The target is a bacterial universal stress protein, with the sequence: MFPFKKILCPTDFSEPSECGLRMANAMAGRFDTEVVVLNVHKPIPHLPTPRLQASEVVFDVSAYEAQVAEESRENLATLVDSVFDDEVRTRLEVRMGRPADEILAFAEEEKVDAIIIATHGRTGLAHIVFGSVAEKVVRHAKCPVMTVHSCDKA

The starting design is a 67-residue minibinder, with the sequence: GKKEYSAKYYAPGLTKEDIREIIEVFLEFYDIDDVSEEDLDKLVERKYEKYKGKDEKHVLNLSVIVN

Here is the predicted structure of the unmutated complex.
Amino acid sequence: MFPFKKILCPTDFSEPSECGLRMANAMAGRFDTEVVVLNVHKPIPHLPTPRLQASEVVFDVSAYEAQVAEESRENLATLVDSVFDDEVRTRLEVRMGRPADEILAFAEEEKVDAIIIATHGRTGLAHIVFGSVAEKVVRHAKCPVMTVHSCDKA
Amino acid sequence: GKKEYSAKYYAPGLTKEDIREIIEVFLEFYDIDDVSEEDLDKLVERKYEKYKGKDEKHVLNLSVIVN
């Protein structure tokens, strides 16, 4: 619904995703919108871990993922400070999982009014991957989606 | 060189005024200030008619080329 009260803006910390954040800042500055900035971290692959004979070491996936989430929140805070005007209300969120799935789940769970997501805007492998996340989000979202395609800014 | 910027907004139920506001944000974001009110009115009308004519997934397409 436009104008939005709450929008979701995913980022993978790349320059293309930052363009999406900058568009979110422009929208929020005009319409008094809360922006939820979300990073989805892929889970660490679980490999069989042998037990040590002299001591029993159990790899605590939950503790490791909590540490990754905290680092991601700190990185989000730095990014948000650099992109968003002070008057824009922001909330920082980190999830673990497949990016498109977690973005879609978060949007429904939080009942966001829209998703703003960048597509690729530079050459390279990472940008093709993020573009496929945007395509899946557009295809499956139950709320409005804005895709931002920025090739470069002079 | 020339640079192309675009955005696509996938949303049902946009009004003409909603489309005008979205276009204004887009123009401000890309520092486009040479659009008169008359030209803006024509652009909004054209985009709304195209948006309204879409089938089950209404899309507002915005693009601009900057020198």

The site combines a target strand, V145 to H149, with a helical face bearing R22, M23, A26, M27, R30 and F31. Target F2, F4, V138 and P144 lie nearby. The binder pairs its first strand with the target strand through backbone hydrogen bonds from S6, K8 and Y10, and lays its first helix against the helical face.

All structures here are computed, and every verdict on binding is a prediction drawn from a modeled interface, with nothing measured. Each mutant is built on and compared with the best design so far, called the reference.

## Mutant 1: S6I

With S6I, in the binder's first strand, predicted affinity rises. Serine holds target H149 through a backbone hydrogen bond. Isoleucine keeps that bond and also rests its side chain against the histidine. The added packing may explain the gain, as may the preference of β-branched residues for strands. S6I enters the reference.

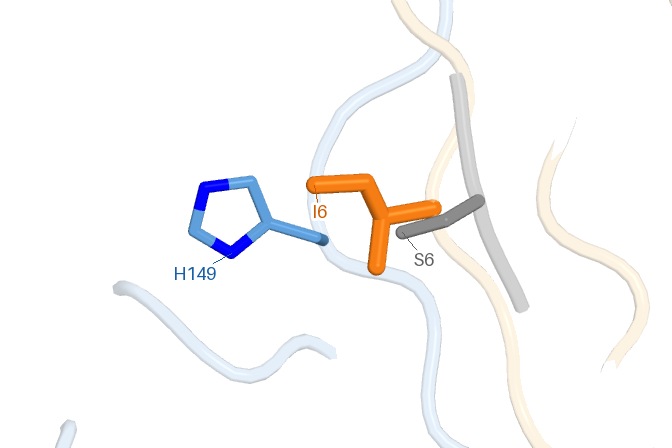
S6I beside target H149, with the old side chain in gray, the new one in orange and target residues in blue. Dashes in these pictures mark polar contacts in a single prediction; the text goes by what most predictions agree on, which may be fewer bonds.

## Mutant 2: E24Q, F26Y, Y30K

Combining E24Q, F26Y and Y30K in the first helix is predicted to destabilize the complex severely, and the binder cannot be placed reliably. In the reference, binder E24 forms a salt bridge with target R30, binder F26 lies against target M23, M27 and M146, and binder Y30 grazes target M23 and S150. Removing the charge or adding polar groups near the methionines could each be costly, but the edits cannot be separated. The reference stands.

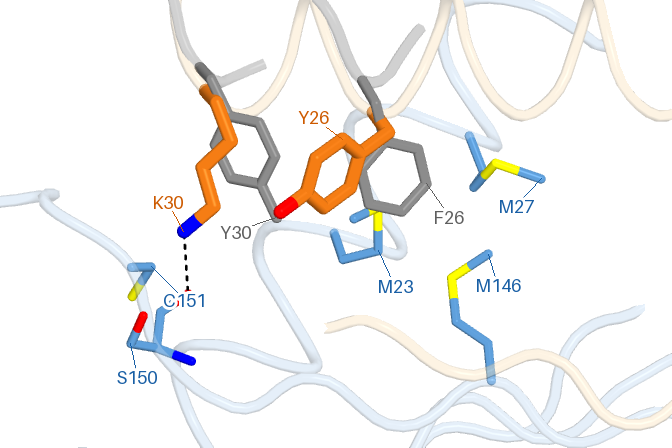
Y30K and F26Y with target M23, M27, M146, S150 and C151.

## Mutant 3: K8N

Predicted affinity falls with K8N. Lysine and asparagine make the same backbone hydrogen bond to target T147 from the first strand, so the contacts do not explain the loss. The reference keeps its lysine.

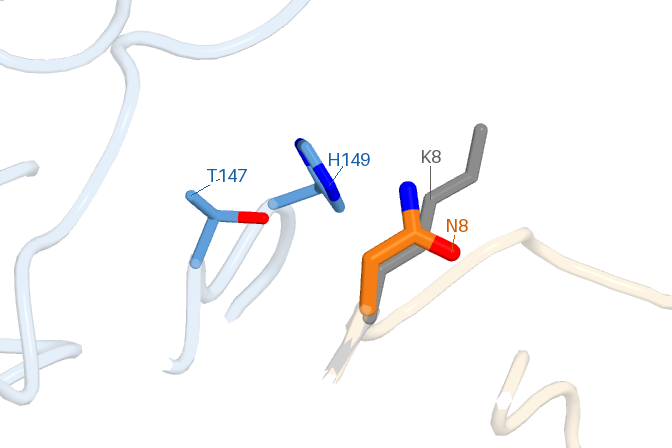
K8N with target T147 and H149.

## Mutant 4: K8N, Y9F, K57R

K8N together with Y9F and K57R is predicted to stabilize the complex. Binder N8 retains the bond to target T147. Binder F9, without the tyrosine hydroxyl, occupies the same nonpolar patch of target F4, P144, V145 and M146. In a binder loop, R57 brushes target V138 and R139, where lysine had no lasting contact. Elsewhere, binder I6 reaches target I128 and binder Y30 reaches target C151.

Since K8N alone is unfavorable, the benefit probably comes from Y9F, K57R or an interplay among the edits. All three are carried forward.

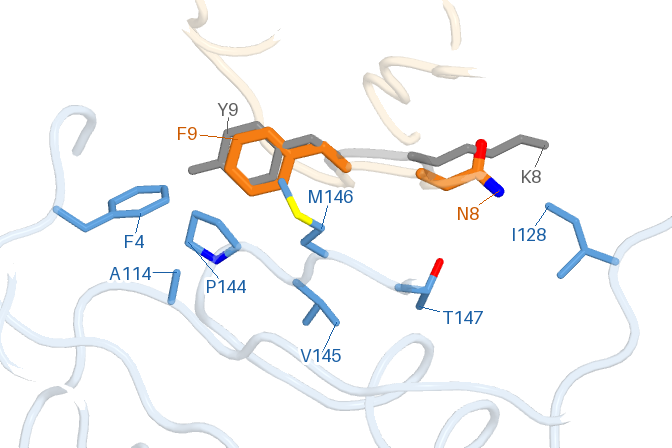
Y9F and K8N with target F4, P144, V145, M146 and T147.

## Mutant 5: V25L

V25L leaves predicted affinity about level. From the first helix, valine contacts target A26, M27, R30 and F31. The longer leucine reaches target M23 but gives up F31, apparently an even trade between nonpolar contacts. New salt bridges, from binder K3 to target D152 and binder E28 to target R30, bring no net gain. The reference is unchanged.

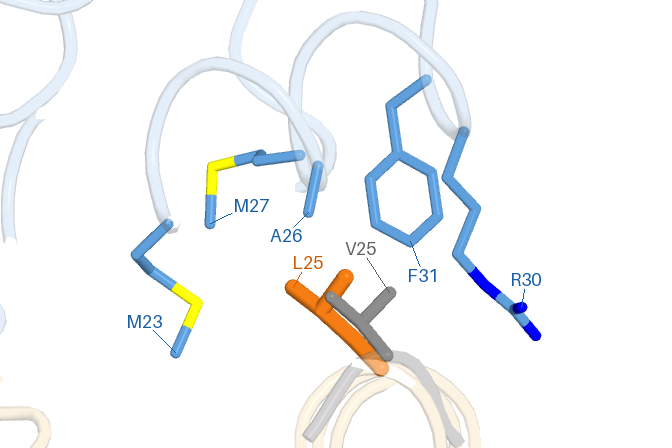
V25L with target M23, A26, M27, R30 and F31.

## Mutant 6: E4R, A11S

The pair E4R and A11S lowers predicted affinity. Binder position 4, early in the first strand, exchanges a glancing contact with target G124 to A126 for one with S150. In the loop after the strand, serine meets target P144 as alanine does, though a hydroxyl may suit the proline ring less well. Binder Y30 also loses its hydrogen bond to the backbone of target S150 and its contact with C151, which could contribute. Neither edit is kept.

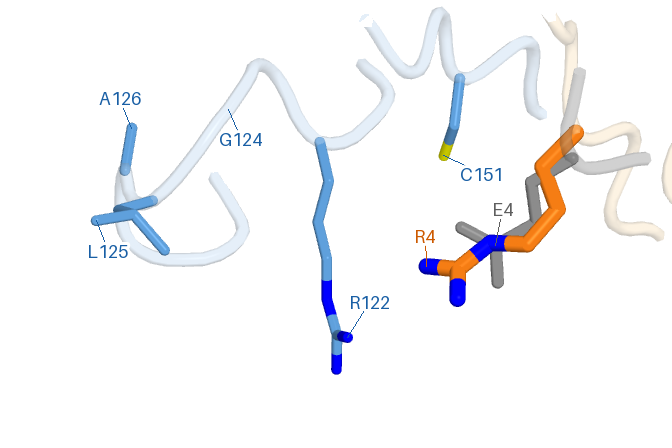
E4R with target R122, G124, L125, A126 and C151.

## Mutant 7: I6H, Y10R, L14A, I22Q

With I6H, Y10R, L14A and I22Q, predicted affinity falls sharply, and the model finds no dependable binding arrangement. In the reference, binder I6 lies against target I128 and H149, Y10 covers target V138, and loop residue L14 and helix residue I22 both meet target F2. Each edit shrinks one of these side chains or makes it more polar. A broad loss of nonpolar packing is a plausible cause, though no single edit can be blamed. All are discarded.

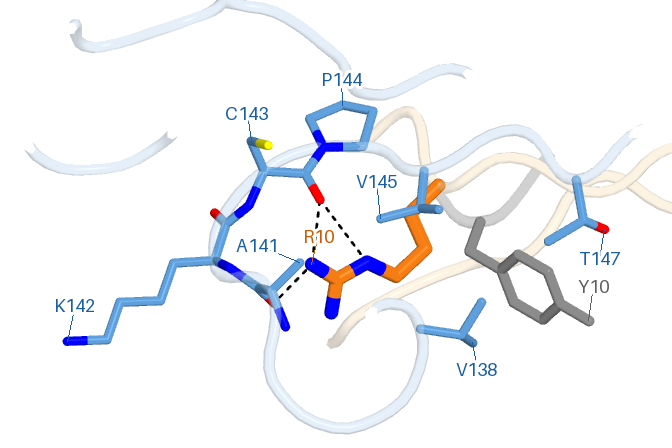
Y10R with target V138, P144, V145 and T147.

## Mutant 8: V25K

V25K is predicted to destabilize the complex strongly. Lysine retains target M27 and touches target F2, but loses valine's contacts with target A26, R30 and F31. Binder E21 also parts from target F31, and new hydrogen bonds from binder N8 to target T147 and H149 do not compensate.

This single edit suggests that position 25 needs a nonpolar side chain: leucine is tolerated, whereas lysine brings a positive charge to a largely hydrophobic surface beside an arginine. The reference retains valine.

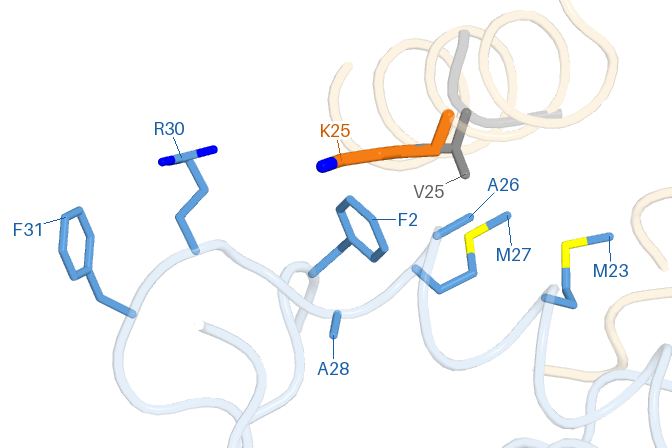
V25K with target F2, M23, A26, M27, R30 and F31.

## Mutant 9: I6T, N8A, L43E

Predicted affinity falls when I6T, N8A and L43E are combined. Binder T6 keeps the backbone bond to target H149 and the contact with I128, but no longer leans on the histidine. Binder A8 still bonds to target T147. Position 43, in the binder's second helix, has no persistent target contact as either residue. Glutamate there might disturb the binder's own fold, but the contacts leave the cause open. The mutant is set aside.

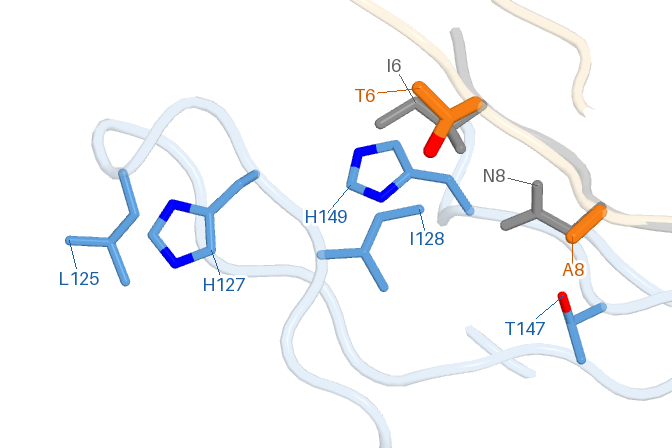
I6T and N8A with target I128, T147 and H149.

## Mutant 10: I6T

I6T alone makes little difference to predicted affinity. Threonine preserves the backbone bond and side-chain contact with target H149 while losing target I128. It is β-branched like isoleucine and unlike serine, so shape may matter more here than hydrophobicity. The result also points to N8A, L43E or the combination as the source of the previous loss. Isoleucine stays.

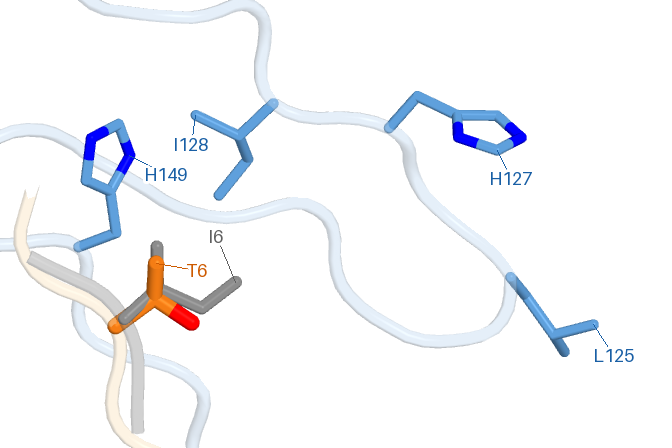
I6T with target L125, H127, I128 and H149.

## Mutant 11: A7V, V25L

Pairing A7V with V25L raises predicted affinity. In the first strand, alanine only skims target T147, whereas valine settles against target M146 and V148. Binder L25 again trades target F31 for M23. Binder K3 and Y5 gain polar contacts with target D152, and binder E21 gains a salt bridge to target R30.

Because V25L alone is neutral, A7V is the likely contributor, perhaps with help from leucine. Valine suits a strand and can fill nonpolar space that alanine leaves open. Both edits join the reference.

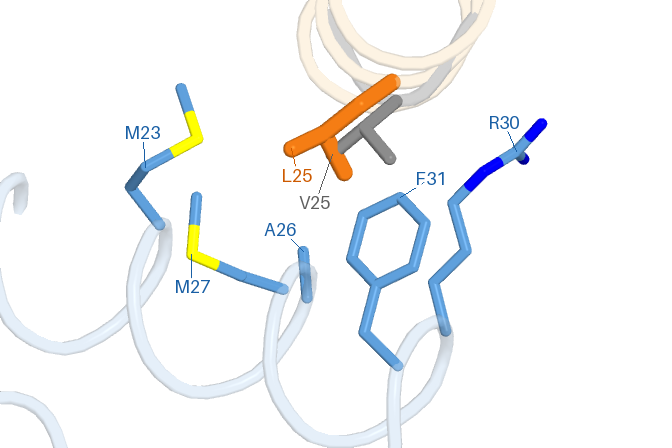
V25L with target M23, A26, M27, R30 and F31.

## Mutant 12: Y5F, E24L, L25R

Y5F, E24L and L25R bring a steep fall in predicted affinity. Binder F5 remains against target S150 and C151 but lacks the hydroxyl to bond with D152. E24L removes a salt bridge to target R30, and the bridge from binder E21 disappears too. Binder R25 contacts target M27 and F31, loses M23 and A26, and sets its positive charge near target R30. Attraction to that arginine thus gives way to likely repulsion, consistent with V25K, although the edits share the outcome. None is retained.

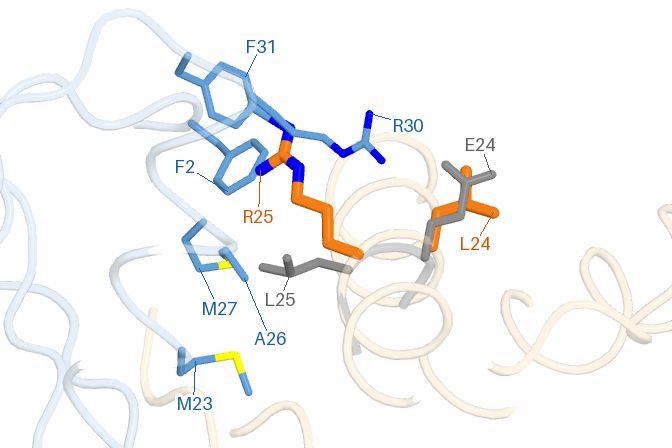
L25R and E24L with target M23, A26, M27, R30 and F31.

## Mutant 13: E4H

Predicted affinity is essentially unchanged by E4H. Glutamate lightly touches target H149 and S150, while histidine makes a backbone hydrogen bond with target S150. An extra bond at the edge of the interface seems to be worth little. The reference holds.

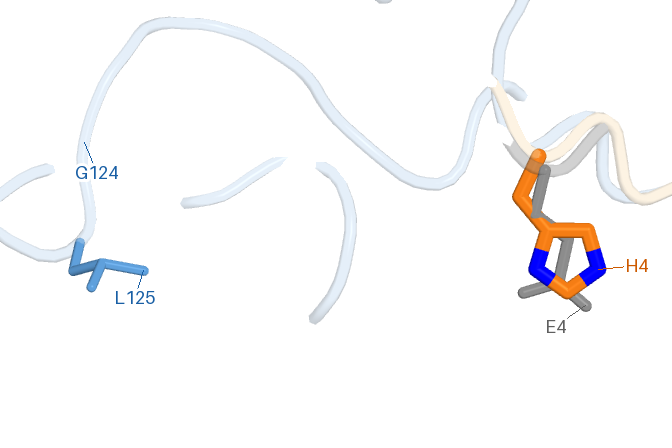
E4H with target G124 and L125.

## Mutant 14: E4T, Y5W, I6M, Y10I

The strand edits E4T, Y5W, I6M and Y10I are predicted to destabilize the complex greatly. Binder T4 gains a backbone hydrogen bond with target H149, but W5 lacks tyrosine's bond to target D152. Binder M6 loses side-chain contact with target H149, and I10 no longer covers target V138. Binder F9 also slips from target P144. The backbone bonds at positions 6 and 10 survive, suggesting that strand pairing needs well-fitted side chains as well. The mutant is dropped.

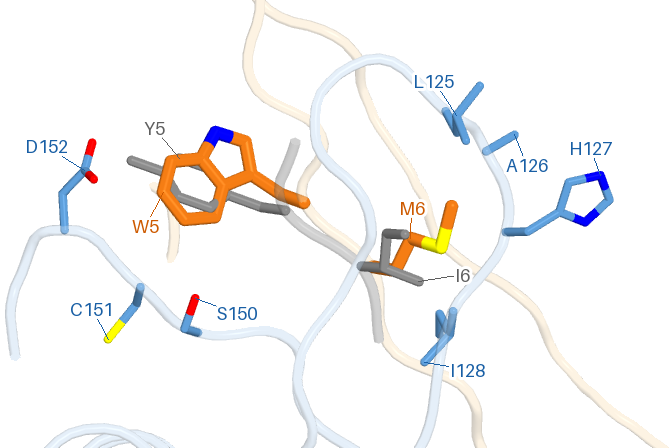
I6M and Y5W with target I128, S150, C151 and D152.

## Mutant 15: F9M, R57E, I65Y

With F9M, R57E and I65Y, predicted affinity holds roughly steady. Binder M9 keeps target F4 and M146 but loses P144 and V145. Binder E57 gives up arginine's hydrogen bond to the backbone of target V138. Position 65, in the second strand, stays clear of the target. The lost contacts appear dispensable, unless the edits offset one another. The reference remains as it is.

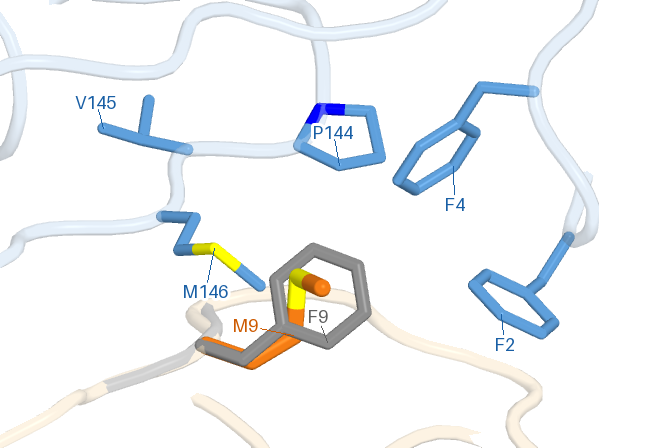
F9M with target F2, F4, P144, V145 and M146.

## Mutant 16: V7A, Y30F

V7A and Y30F together reduce predicted affinity. Alanine gives up valine's snug fit against target M146 and V148. Binder F30 loses tyrosine's hydrogen bond to the backbone of target S150 and its contact with C151, and binder Y5 loses its bond to target D152. New backbone bonds from binder K2 and E4 to target K153 and C151 do not make up the difference. The result fits a role for V7, but Y30F may contribute too. Neither edit is adopted.

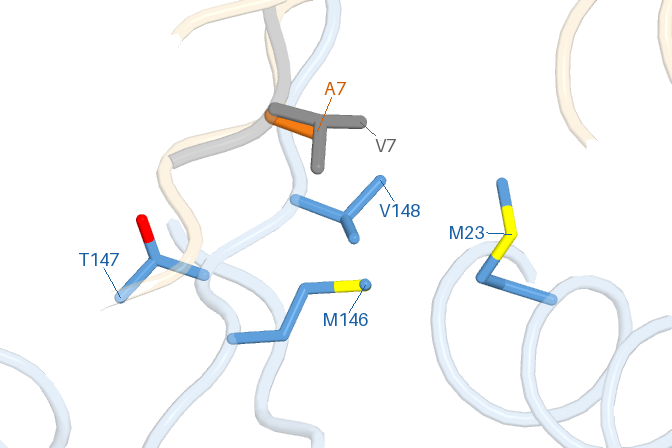
V7A with target M23, M146, T147 and V148.

## Mutant 17: E4H, E17K, I22V, K42A

The set E4H, E17K, I22V and K42A is predicted to stabilize the complex. Binder V22 meets target F2 as isoleucine does, and H4 has no lasting target contact here. Neither does position 17 in the first helix or 42 in the second, before or after editing. The contacts offer no explanation, and E4H alone is neutral, so an effect within the binder is possible. All four edits pass into the reference.

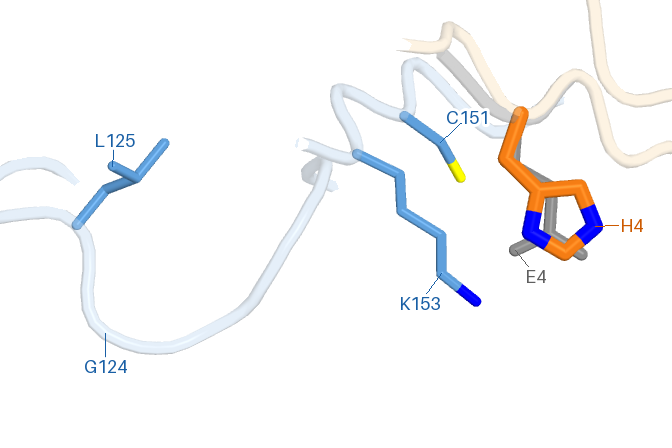
E4H with target G124, L125, C151 and K153.

## Mutant 18: K2L, R46K

K2L and R46K leave predicted affinity much the same. Binder position 2, at the start of the first strand, and position 46, in the second helix, make no sustained target contact with either side chain, which fits the neutral result. The edits are not kept.

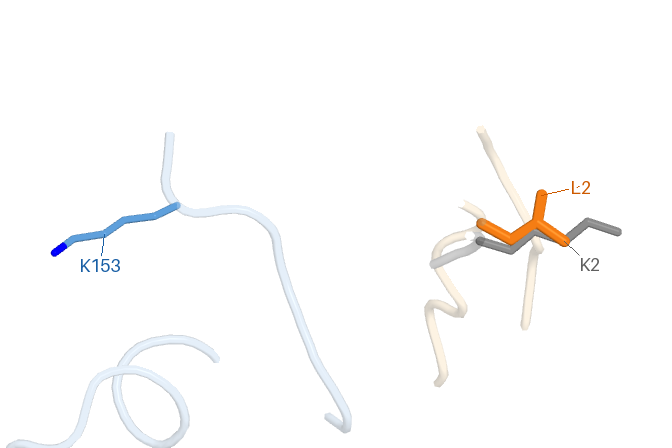
K2L with target K153.

## The resulting design

Mutant 17 is the best design overall, with a confidently modeled interface and a predicted affinity far above that of the start. It carries E4H, S6I, A7V, K8N, Y9F, E17K, I22V, V25L, K42A and K57R.

Its sequence is: GKKHYIVNFYAPGLTKKDIREVIELFLEFYDIDDVSEEDLDALVERKYEKYKGKDERHVLNLSVIVN

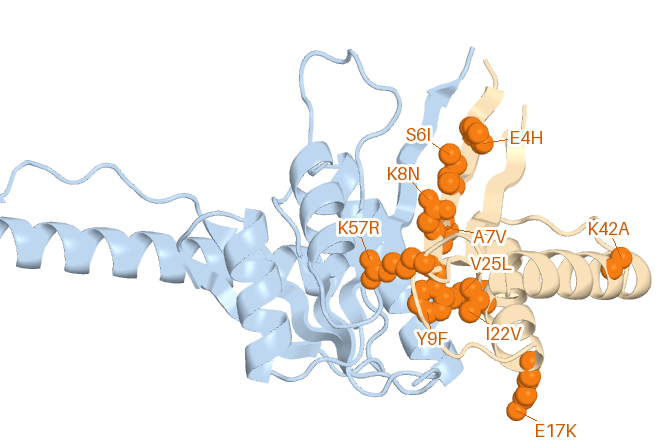
The whole final complex, with the target in pale blue, the binder in pale orange and side chains that differ from the start as orange spheres.

## What this target wants

The predictions favor a binder strand whose positions 6, 8 and 10 pair with target H149, T147 and V145. Along it, they favor a β-branched residue at 6, valine at 7 against target M146 and V148, and a sizable nonpolar residue at 9 against target F4 and M146. The best design also keeps tyrosine at 10 over target V138, although that choice is never tested alone.

On the helix, the predictions favor valine or leucine at binder position 25, facing target A26 and M27. The best design surrounds it with E24 and E28, which pair with target R30, and F29, which meets target R22 and M23, while binder L14 and V22 cover target F2.

The clearest thing to avoid is a positive charge at binder position 25. Combinations that remove the acid at 24, replace the tyrosines at 5, 10 or 30, or strip the nonpolar cover from target F2 also lower predicted affinity, though their individual costs remain unresolved.